# Substitutions in a 65-residue binder against protein CTLA-2-alpha-like from *Styela clava*

The target was protein CTLA-2-alpha-like from *Styela clava*.

Target sequence: MSNKPKVEEWEKNWEAWKVKFDKKYDSAEEEERRHNIWLQNKAKIEEHNKLADAGESTYYQGVNQFADRAEDEPVCGCQHGGLK

Starting binder: SEVERLIKKLIRLMKRMQRNGKASKAEEKEFHRLIEELQKVSGMSEEEIQEILSPYVPFQIIPIQ

Predicted complex (target, then binder):
Amino acid sequence: MSNKPKVEEWEKNWEAWKVKFDKKYDSAEEEERRHNIWLQNKAKIEEHNKLADAGESTYYQGVNQFADRAEDEPVCGCQHGGLK
Amino acid sequence: SEVERLIKKLIRLMKRMQRNGKASKAEEKEFHRLIEELQKVSGMSEEEIQEILSPYVPFQIIPIQ
């Protein structure tokens, strides 16, 4: 058997994930949008991990504290004139 | 700086690996090479590197050892 990382509850449950990382959203509409992004990223992670389980990859992936962000979303203002 | 350049390369590679749905063996080898080069230049641990990378990608990579 492989040494597969255990999947914690916060890695598979939106509400638990929000609590773990103290996520706060400005509105119910914003939260729904972020929840959908989180689901999309989690699906990509799970799809990859099936390959790792099958021995076709040398890596697993996991959600992180920014899994509710799109890959092209700015993280800080550095690109837009943030502090140097 | 050389550290910032390597971090940018790592971010671009990680996004490509996720975008393709399946990382090739060449991409996995390049990821490992860049991590080693960054550690050599900066002295950072793998944990410190992943923390720096985390704001830029919506996932983390967990190598199978």

The structures and the binding outcomes below were all computed by structure prediction; none was measured.

(1) Candidate 1 carried Q60N + I62H + P63K and ranked about level with the starting binder, which stayed the reference. Binder Gln60 had paired backbone to backbone with target Gly62 and packed against it; Asn60 kept only the pairing. Binder Ile62 had packed on target Pro5 and Tyr60, and His62 lost Pro5. Residue 63 grazed target Thr58 and Tyr59 either way. The surviving backbone pairing may explain the small effect.

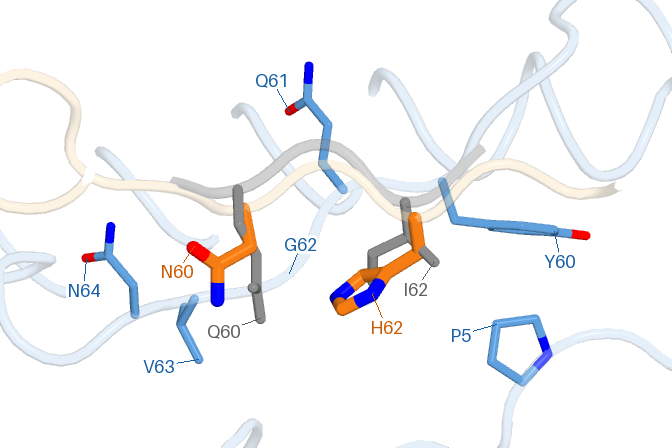
Close-up of Q60N and I62H near target Pro5, Tyr60 and Gly62, with the old side chains in gray, the new ones in orange and the target's residues in blue. Each close-up shows one of several predicted models, with close polar atoms joined by dashes; a bond that most other predictions lack is treated as absent in the text.

(2) Candidate 2 combined K8R + K15R + Q60K. It ranked better than the reference and replaced it, so all three substitutions were carried forward. Lys60 added a salt bridge with target Glu11 while keeping the backbone pairing with target Gly62. Arg15 kept its side-chain hydrogen bond to the backbone of target Glu71 and also packed on that residue. Arg8 lightly touched target Gly82 and Leu83, where Lys8 had reached nothing. Added positive charge beside target acids is a likely reason, though the three were not separated.

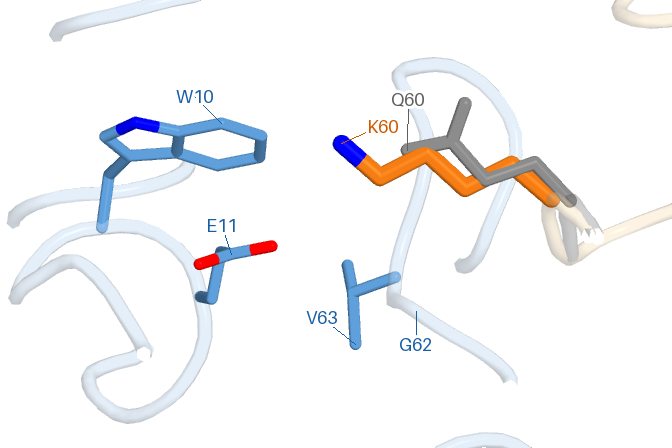
Close-up of Q60K with target Trp10, Glu11 and Gly62.

(3) For candidate 3, E51D + S54A + F59Y, predicted affinity was essentially unchanged, and the reference stood. Tyr59 kept Phe59's packing on target Ile45 and Gln61 and its backbone hydrogen bond to target Asn64. Ala54 lost the serine's hydrogen bond to target Gln65 but still packed on target Phe66. Asp51 gave up a slight touch on target Gln65. The side-chain hydrogen bond at position 54 therefore appeared dispensable here.

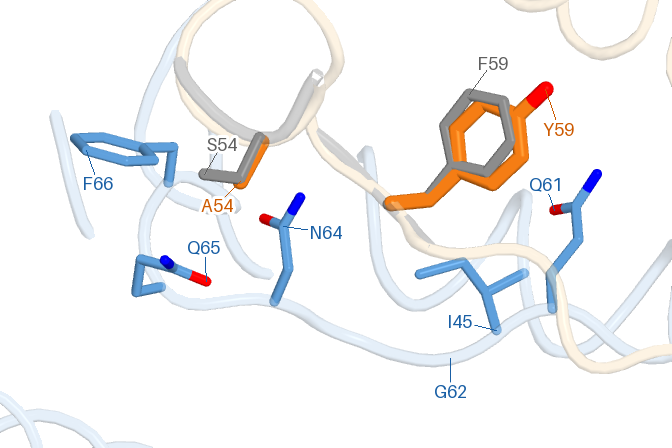
Close-up of F59Y and S54A with target Ile45, Gln61, Asn64, Gln65 and Phe66.

(4) Candidate 4, with K22R + I64A, also ranked about the same as the reference, which was kept. Arg22 still packed on target Leu51 but lost the salt bridge that Lys22 had made with target Glu56. Ala64 kept its backbone pairing with target Thr58 and gained a backbone hydrogen bond to target Ser2, but no longer packed on target Tyr59. The new bond may have offset the smaller side chain.

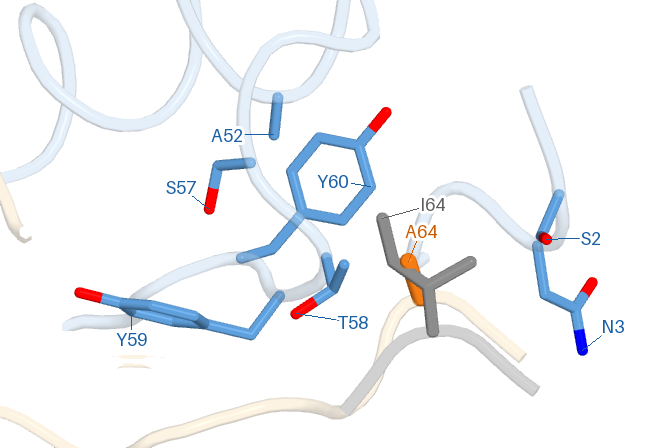
Close-up of I64A with target Ser2, Thr58, Tyr59 and Tyr60.

(5) Candidate 5 brought in E4A + Q18E + F59H, and its predicted affinity was lower, so none was adopted. His59 retained every contact of Phe59. Glu18 still packed on target Lys44, as Gln18 had, but now lay close to target Glu71, which has the same charge. That repulsion is a plausible reason, though not an isolated one. Ala4 lost a slight touch on target Leu83; elsewhere, binder Tyr56 lost target Leu83 and binder Pro58 lost target Glu71.

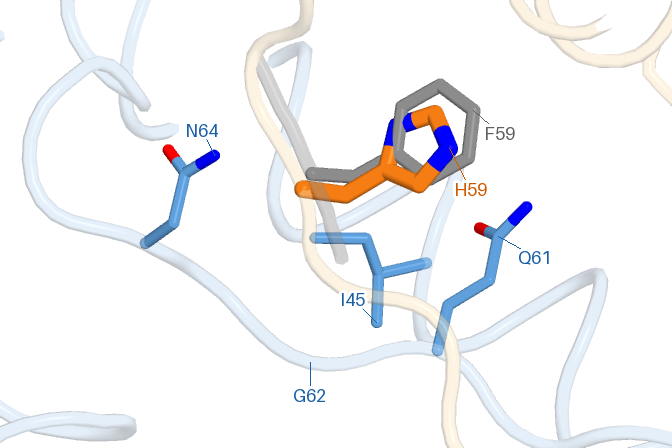
Close-up of F59H with target Ile45, Gln61 and Asn64.

(6) Candidate 6 held M17Y + K22Y + S54W and ranked worse than the reference, which remained in place. Tyr17 packed on target Tyr59 just as Met17 had. Tyr22 kept target Leu51 but, being uncharged, lost the salt bridge with target Glu56. Trp54 packed on target Asn64, Gln65 and Phe66, yet gave up Ser54's hydrogen bond to target Gln65. Neither of those losses had been costly in earlier candidates, so the contacts do not explain the result.

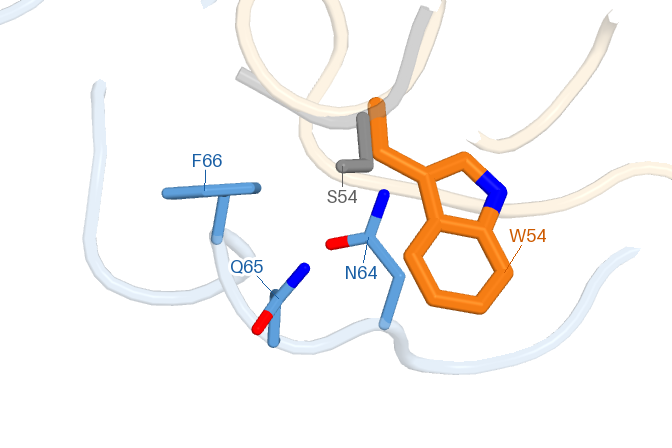
Close-up of S54W with target Asn64, Gln65 and Phe66.

(7) Candidate 7, V57Q + I61V + Q65S, ranked far worse, and the reference was retained. The prediction did not settle on a reliable placement for the binder, so there were no new contacts to interpret. In the reference, Val57 made a backbone hydrogen bond to target Asn64, Ile61 packed on target Tyr59, and Gln65 grazed target Asn3. Which substitution did the damage cannot be told.

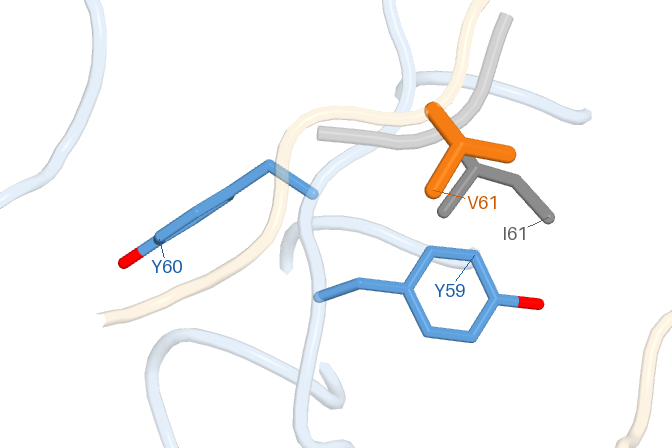
Close-up of I61V with target Tyr59 and Tyr60.

(8) With E51Q + F59Y + I64L, candidate 8 was predicted to bind about as well as the reference, which did not change. Tyr59 again reproduced Phe59's contacts, and Gln51 touched target Gln65 as lightly as Glu51 had. Leu64 packed on target Thr58 and Tyr60 but lost both target Tyr59 and the backbone pairing with target Thr58. Leucine's similar size and greasiness may have limited the cost.

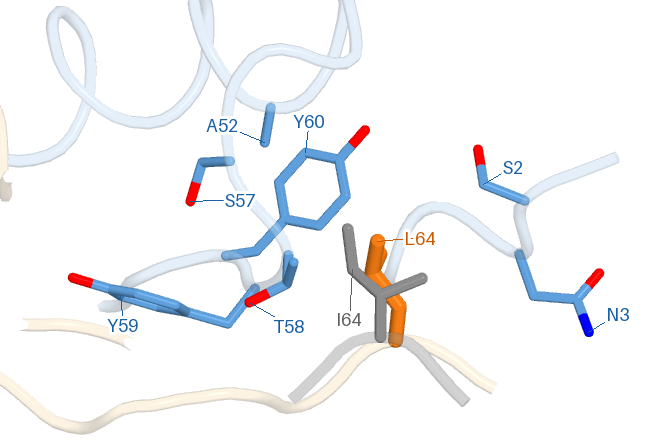
Close-up of I64L with target Thr58, Tyr59 and Tyr60.

(9) Candidate 9 joined R8S + P58S + K60G. Its predicted affinity was far lower, and the reference was unchanged. Again the modelled position could not be trusted, leaving only the old contacts to consider. Pro58 had packed on target Asn41, Ala67 and Glu71; Lys60 had bridged to target Glu11 and paired with target Gly62; Arg8 had only grazed target Gly82 and Leu83. Glycine has no side chain to replace the lysine's charge, which may have contributed.

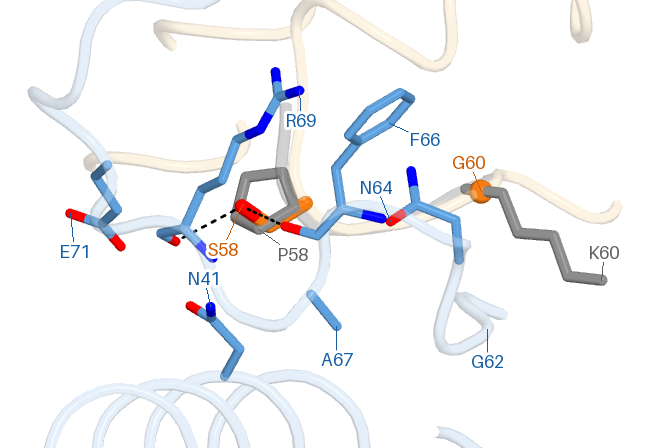
Close-up of P58S and K60G with target Asn41, Gly62, Ala67 and Glu71.

(10) Candidate 10 introduced E51W + Y56I + V57I and ranked far worse, so the reference held. No dependable complex was predicted. Tyr56 had packed on target Val75, Leu83 and Lys84, while Val57 had held its backbone hydrogen bond to target Asn64 and Glu51 had only skimmed target Gln65. Isoleucine lacks tyrosine's aromatic ring, a possible factor at position 56, but the three substitutions cannot be told apart.

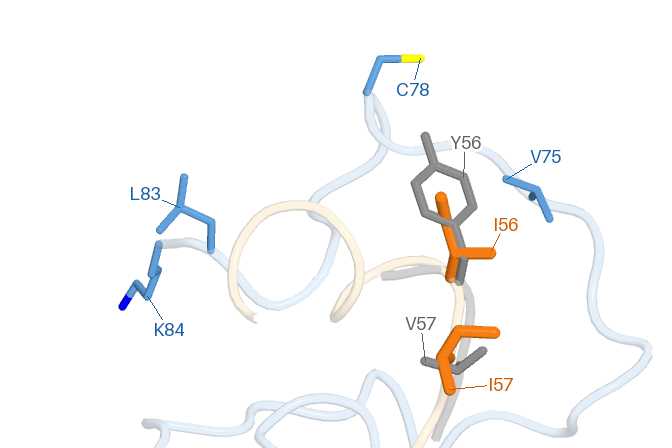
Close-up of Y56I and V57I with target Val75, Leu83 and Lys84.

(11) Q18M + P55R + K60P made up candidate 11, for which predicted affinity was much lower; nothing was carried forward. The binder's placement was once more too uncertain to read. Before the change, Gln18 packed on target Lys44, Pro55 on target Phe66 and Val75, and Lys60 contacted target Glu11 and Gly62. Proline has no charge with which to keep the salt bridge to target Glu11, which may be part of the reason.

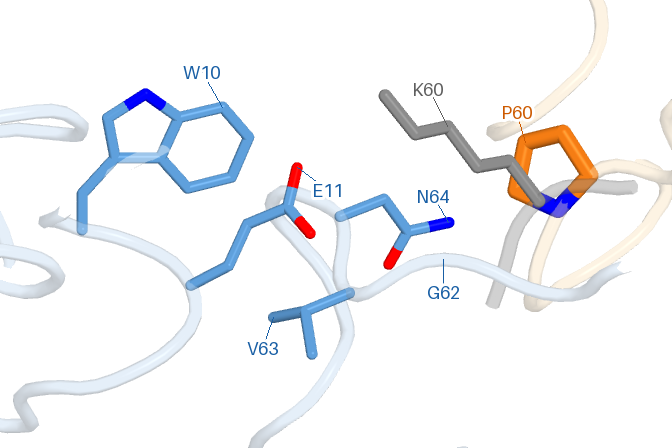
Close-up of K60P with target Glu11 and Gly62.

(12) Candidate 12, Q18R + S54A, ranked level with the reference, which was kept. Arg18 maintained the packing on target Lys44 and added a hydrogen bond to target Asn41. Ala54 lost the hydrogen bond to target Gln65 but packed on that residue and on target Phe66. Binder Pro58 no longer packed on target Ala67. These small gains and losses may have balanced.

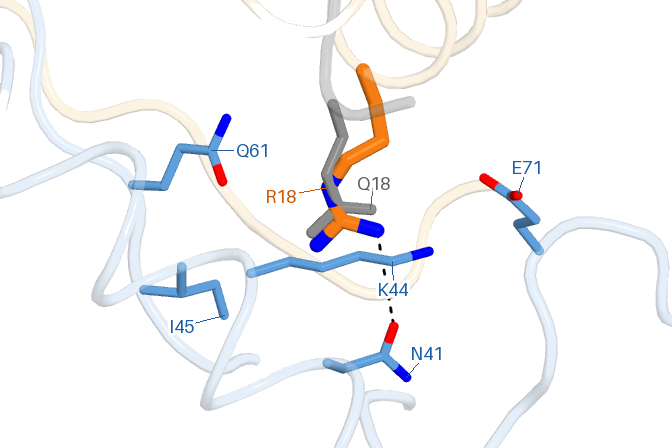
Close-up of Q18R with target Asn41, Lys44 and Glu71.

(13) Candidate 13 contained K22R + F31L + F59Y. Its predicted affinity was higher, and it became the new reference with all three substitutions. Leu31 packed on target Tyr59, which Phe31 had not contacted steadily. Tyr59 again matched Phe59, while Arg22 lost both target Leu51 and Glu56. Binder Gln18 gained a hydrogen bond to target Asn41, but the Lys60 salt bridge with target Glu11 disappeared. K22R and F59Y had appeared earlier in candidates that ranked level, so F31L is a likely contributor, though it was never tested alone.

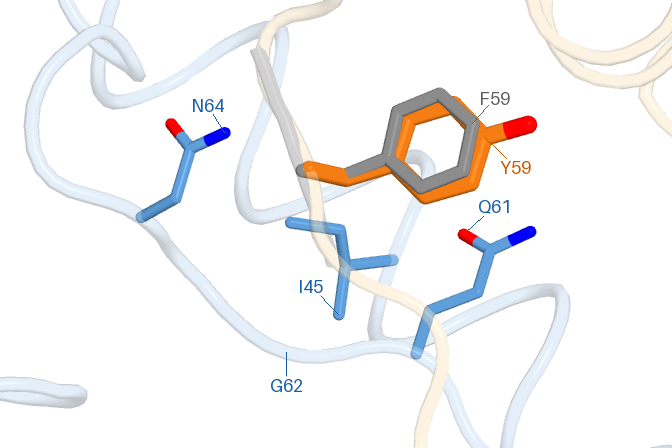
Close-up of F59Y with target Ile45, Gln61 and Asn64.

(14) Candidate 14 added A23I + I64T to that reference; it ranked better and took over, with both substitutions carried forward. Thr64 kept Ile64's packing on target Thr58, Tyr59 and Tyr60, and added backbone pairing with target Asn3 and Thr58 plus a side-chain hydrogen bond to the backbone of target Thr58. Ile23 packed on target Leu51, where Ala23 had reached nothing. The Lys60 salt bridge with target Glu11 returned. Threonine's polar group probably helped, but the two substitutions were not separated.

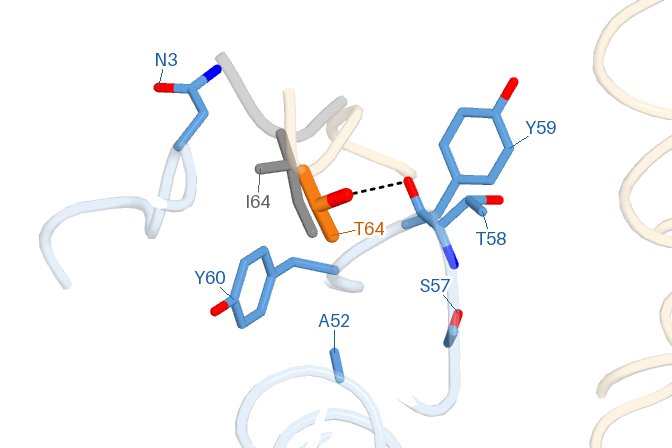
Close-up of I64T with target Asn3, Thr58, Tyr59 and Tyr60.

(15) Candidate 15, Q18A + Y59F + I62L, ranked far worse than the reference, which stayed. Leu62 packed on more of the target than Ile62 had, adding Tyr60, Gln61 and Gly62 to Pro5, and Phe59 kept target Ile45 and Gln61. Ala18, however, lost the side-chain hydrogen bond to target Asn41 and the packing on target Lys44. Alanine's small, nonpolar side chain cannot replace them, a possible but partial explanation for so large a drop.

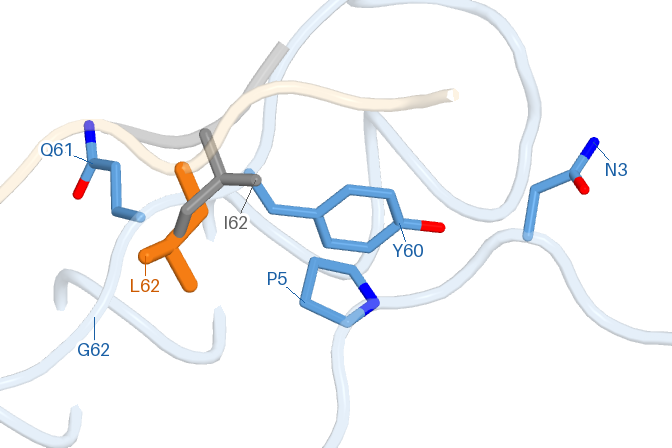
Close-up of I62L with target Pro5, Tyr60, Gln61 and Gly62.

(16) In candidate 16, T64H + Q65E, predicted affinity was far lower, and the reference stood. His64 still packed on target Thr58, Tyr59 and Tyr60 but lost the backbone pairing with target Asn3 and Thr58 and the side-chain hydrogen bond to target Thr58. Glu65 lost a faint contact with target Asn3. The bulkier histidine may have disturbed the pairing, though Q65E was changed alongside it.

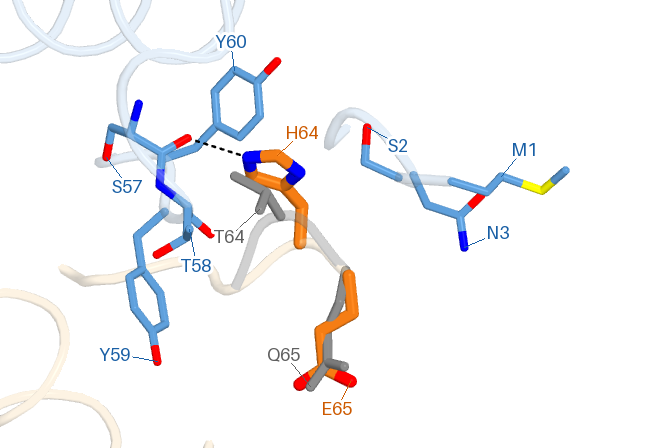
Close-up of T64H and Q65E with target Asn3, Thr58, Tyr59 and Tyr60.

(17) Candidate 17 put together Q18R + I49V + T64A and ranked far worse; the reference was not replaced. Ala64 kept the backbone pairing but lost the side-chain hydrogen bond to target Thr58 and the packing on target Tyr59. Arg18 formed a salt bridge with target Glu71, while binder Arg19 lost its own to the same residue. Residue 49 made no steady contact before or after. Alanine's lack of a polar group may account for some of the loss.

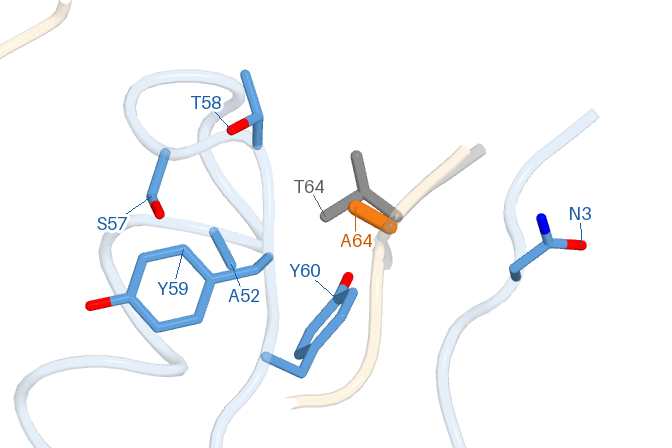
Close-up of T64A with target Asn3, Thr58, Tyr59 and Tyr60.

(18) Candidate 18 had L31M + Y59I + Q65E, and its predicted affinity was far lower than the reference's. Met31 still packed on target Tyr59, and Ile59 kept target Ile45 and Gln61 while gaining a backbone hydrogen bond to target Asn64. Glu65 stayed a marginal contact. Elsewhere, binder Gln18 lost target Lys44 and Arg19 lost its salt bridge with target Glu71. Loss of the aromatic ring at position 59 may matter, but the local contacts do not explain the size of the drop.

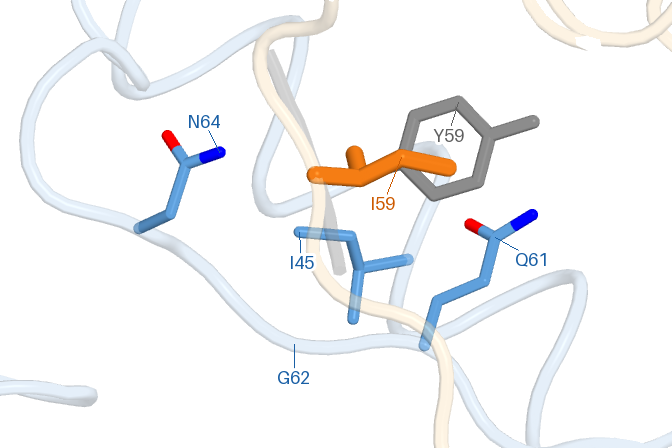
Close-up of Y59I with target Ile45, Gln61 and Asn64.

The best design overall was candidate 14, which ranked far better than the starting binder. It carried K8R + K15R + K22R + A23I + F31L + F59Y + Q60K + I64T.

Final binder: SEVERLIRKLIRLMRRMQRNGRISKAEEKELHRLIEELQKVSGMSEEEIQEILSPYVPYKIIPTQ

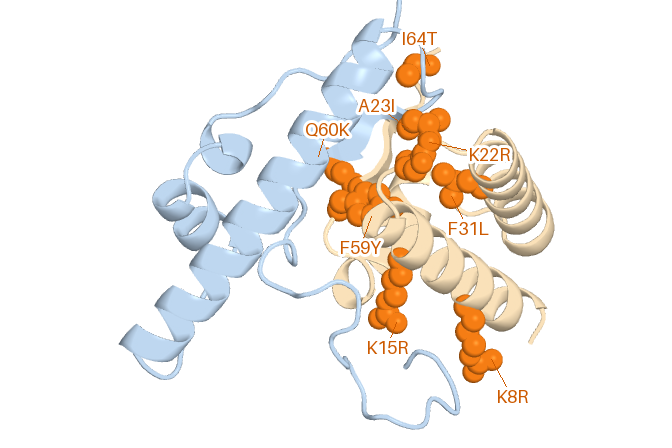
The whole final complex, with the target in pale blue, the binder in pale orange and the side chains that differ from the start as orange spheres.

The predictions favored a binder whose closing segment, residues 57 to 64, lies along target residues 58 to 64. At position 64, threonine was favored for its polar side chain and backbone pairing; alanine and histidine there appeared only in candidates that fell far behind once threonine was in place. Position 60 suited lysine, near target Glu11, whereas glycine and proline accompanied large losses. Position 59 accepted phenylalanine or tyrosine against target Ile45 and Gln61; histidine and isoleucine came with losses, never in isolation.

On the helices, arginine at positions 15 and 19 suited target Glu71, and glutamine at 18 suited target Asn41 and Lys44. Arginine at 18 gave mixed results, and glutamate is best avoided so near target Glu71. Leucine at 31 and isoleucine at 23 offered greasy contact to target Tyr59 and Leu51. Residues 55 to 58 are safest left as Pro-Tyr-Val-Pro, since every candidate that altered them lost a reliable placement, though always with other changes present. The predictions also advise against judging by contact alone: several candidates kept most of their local contacts and still ranked far worse.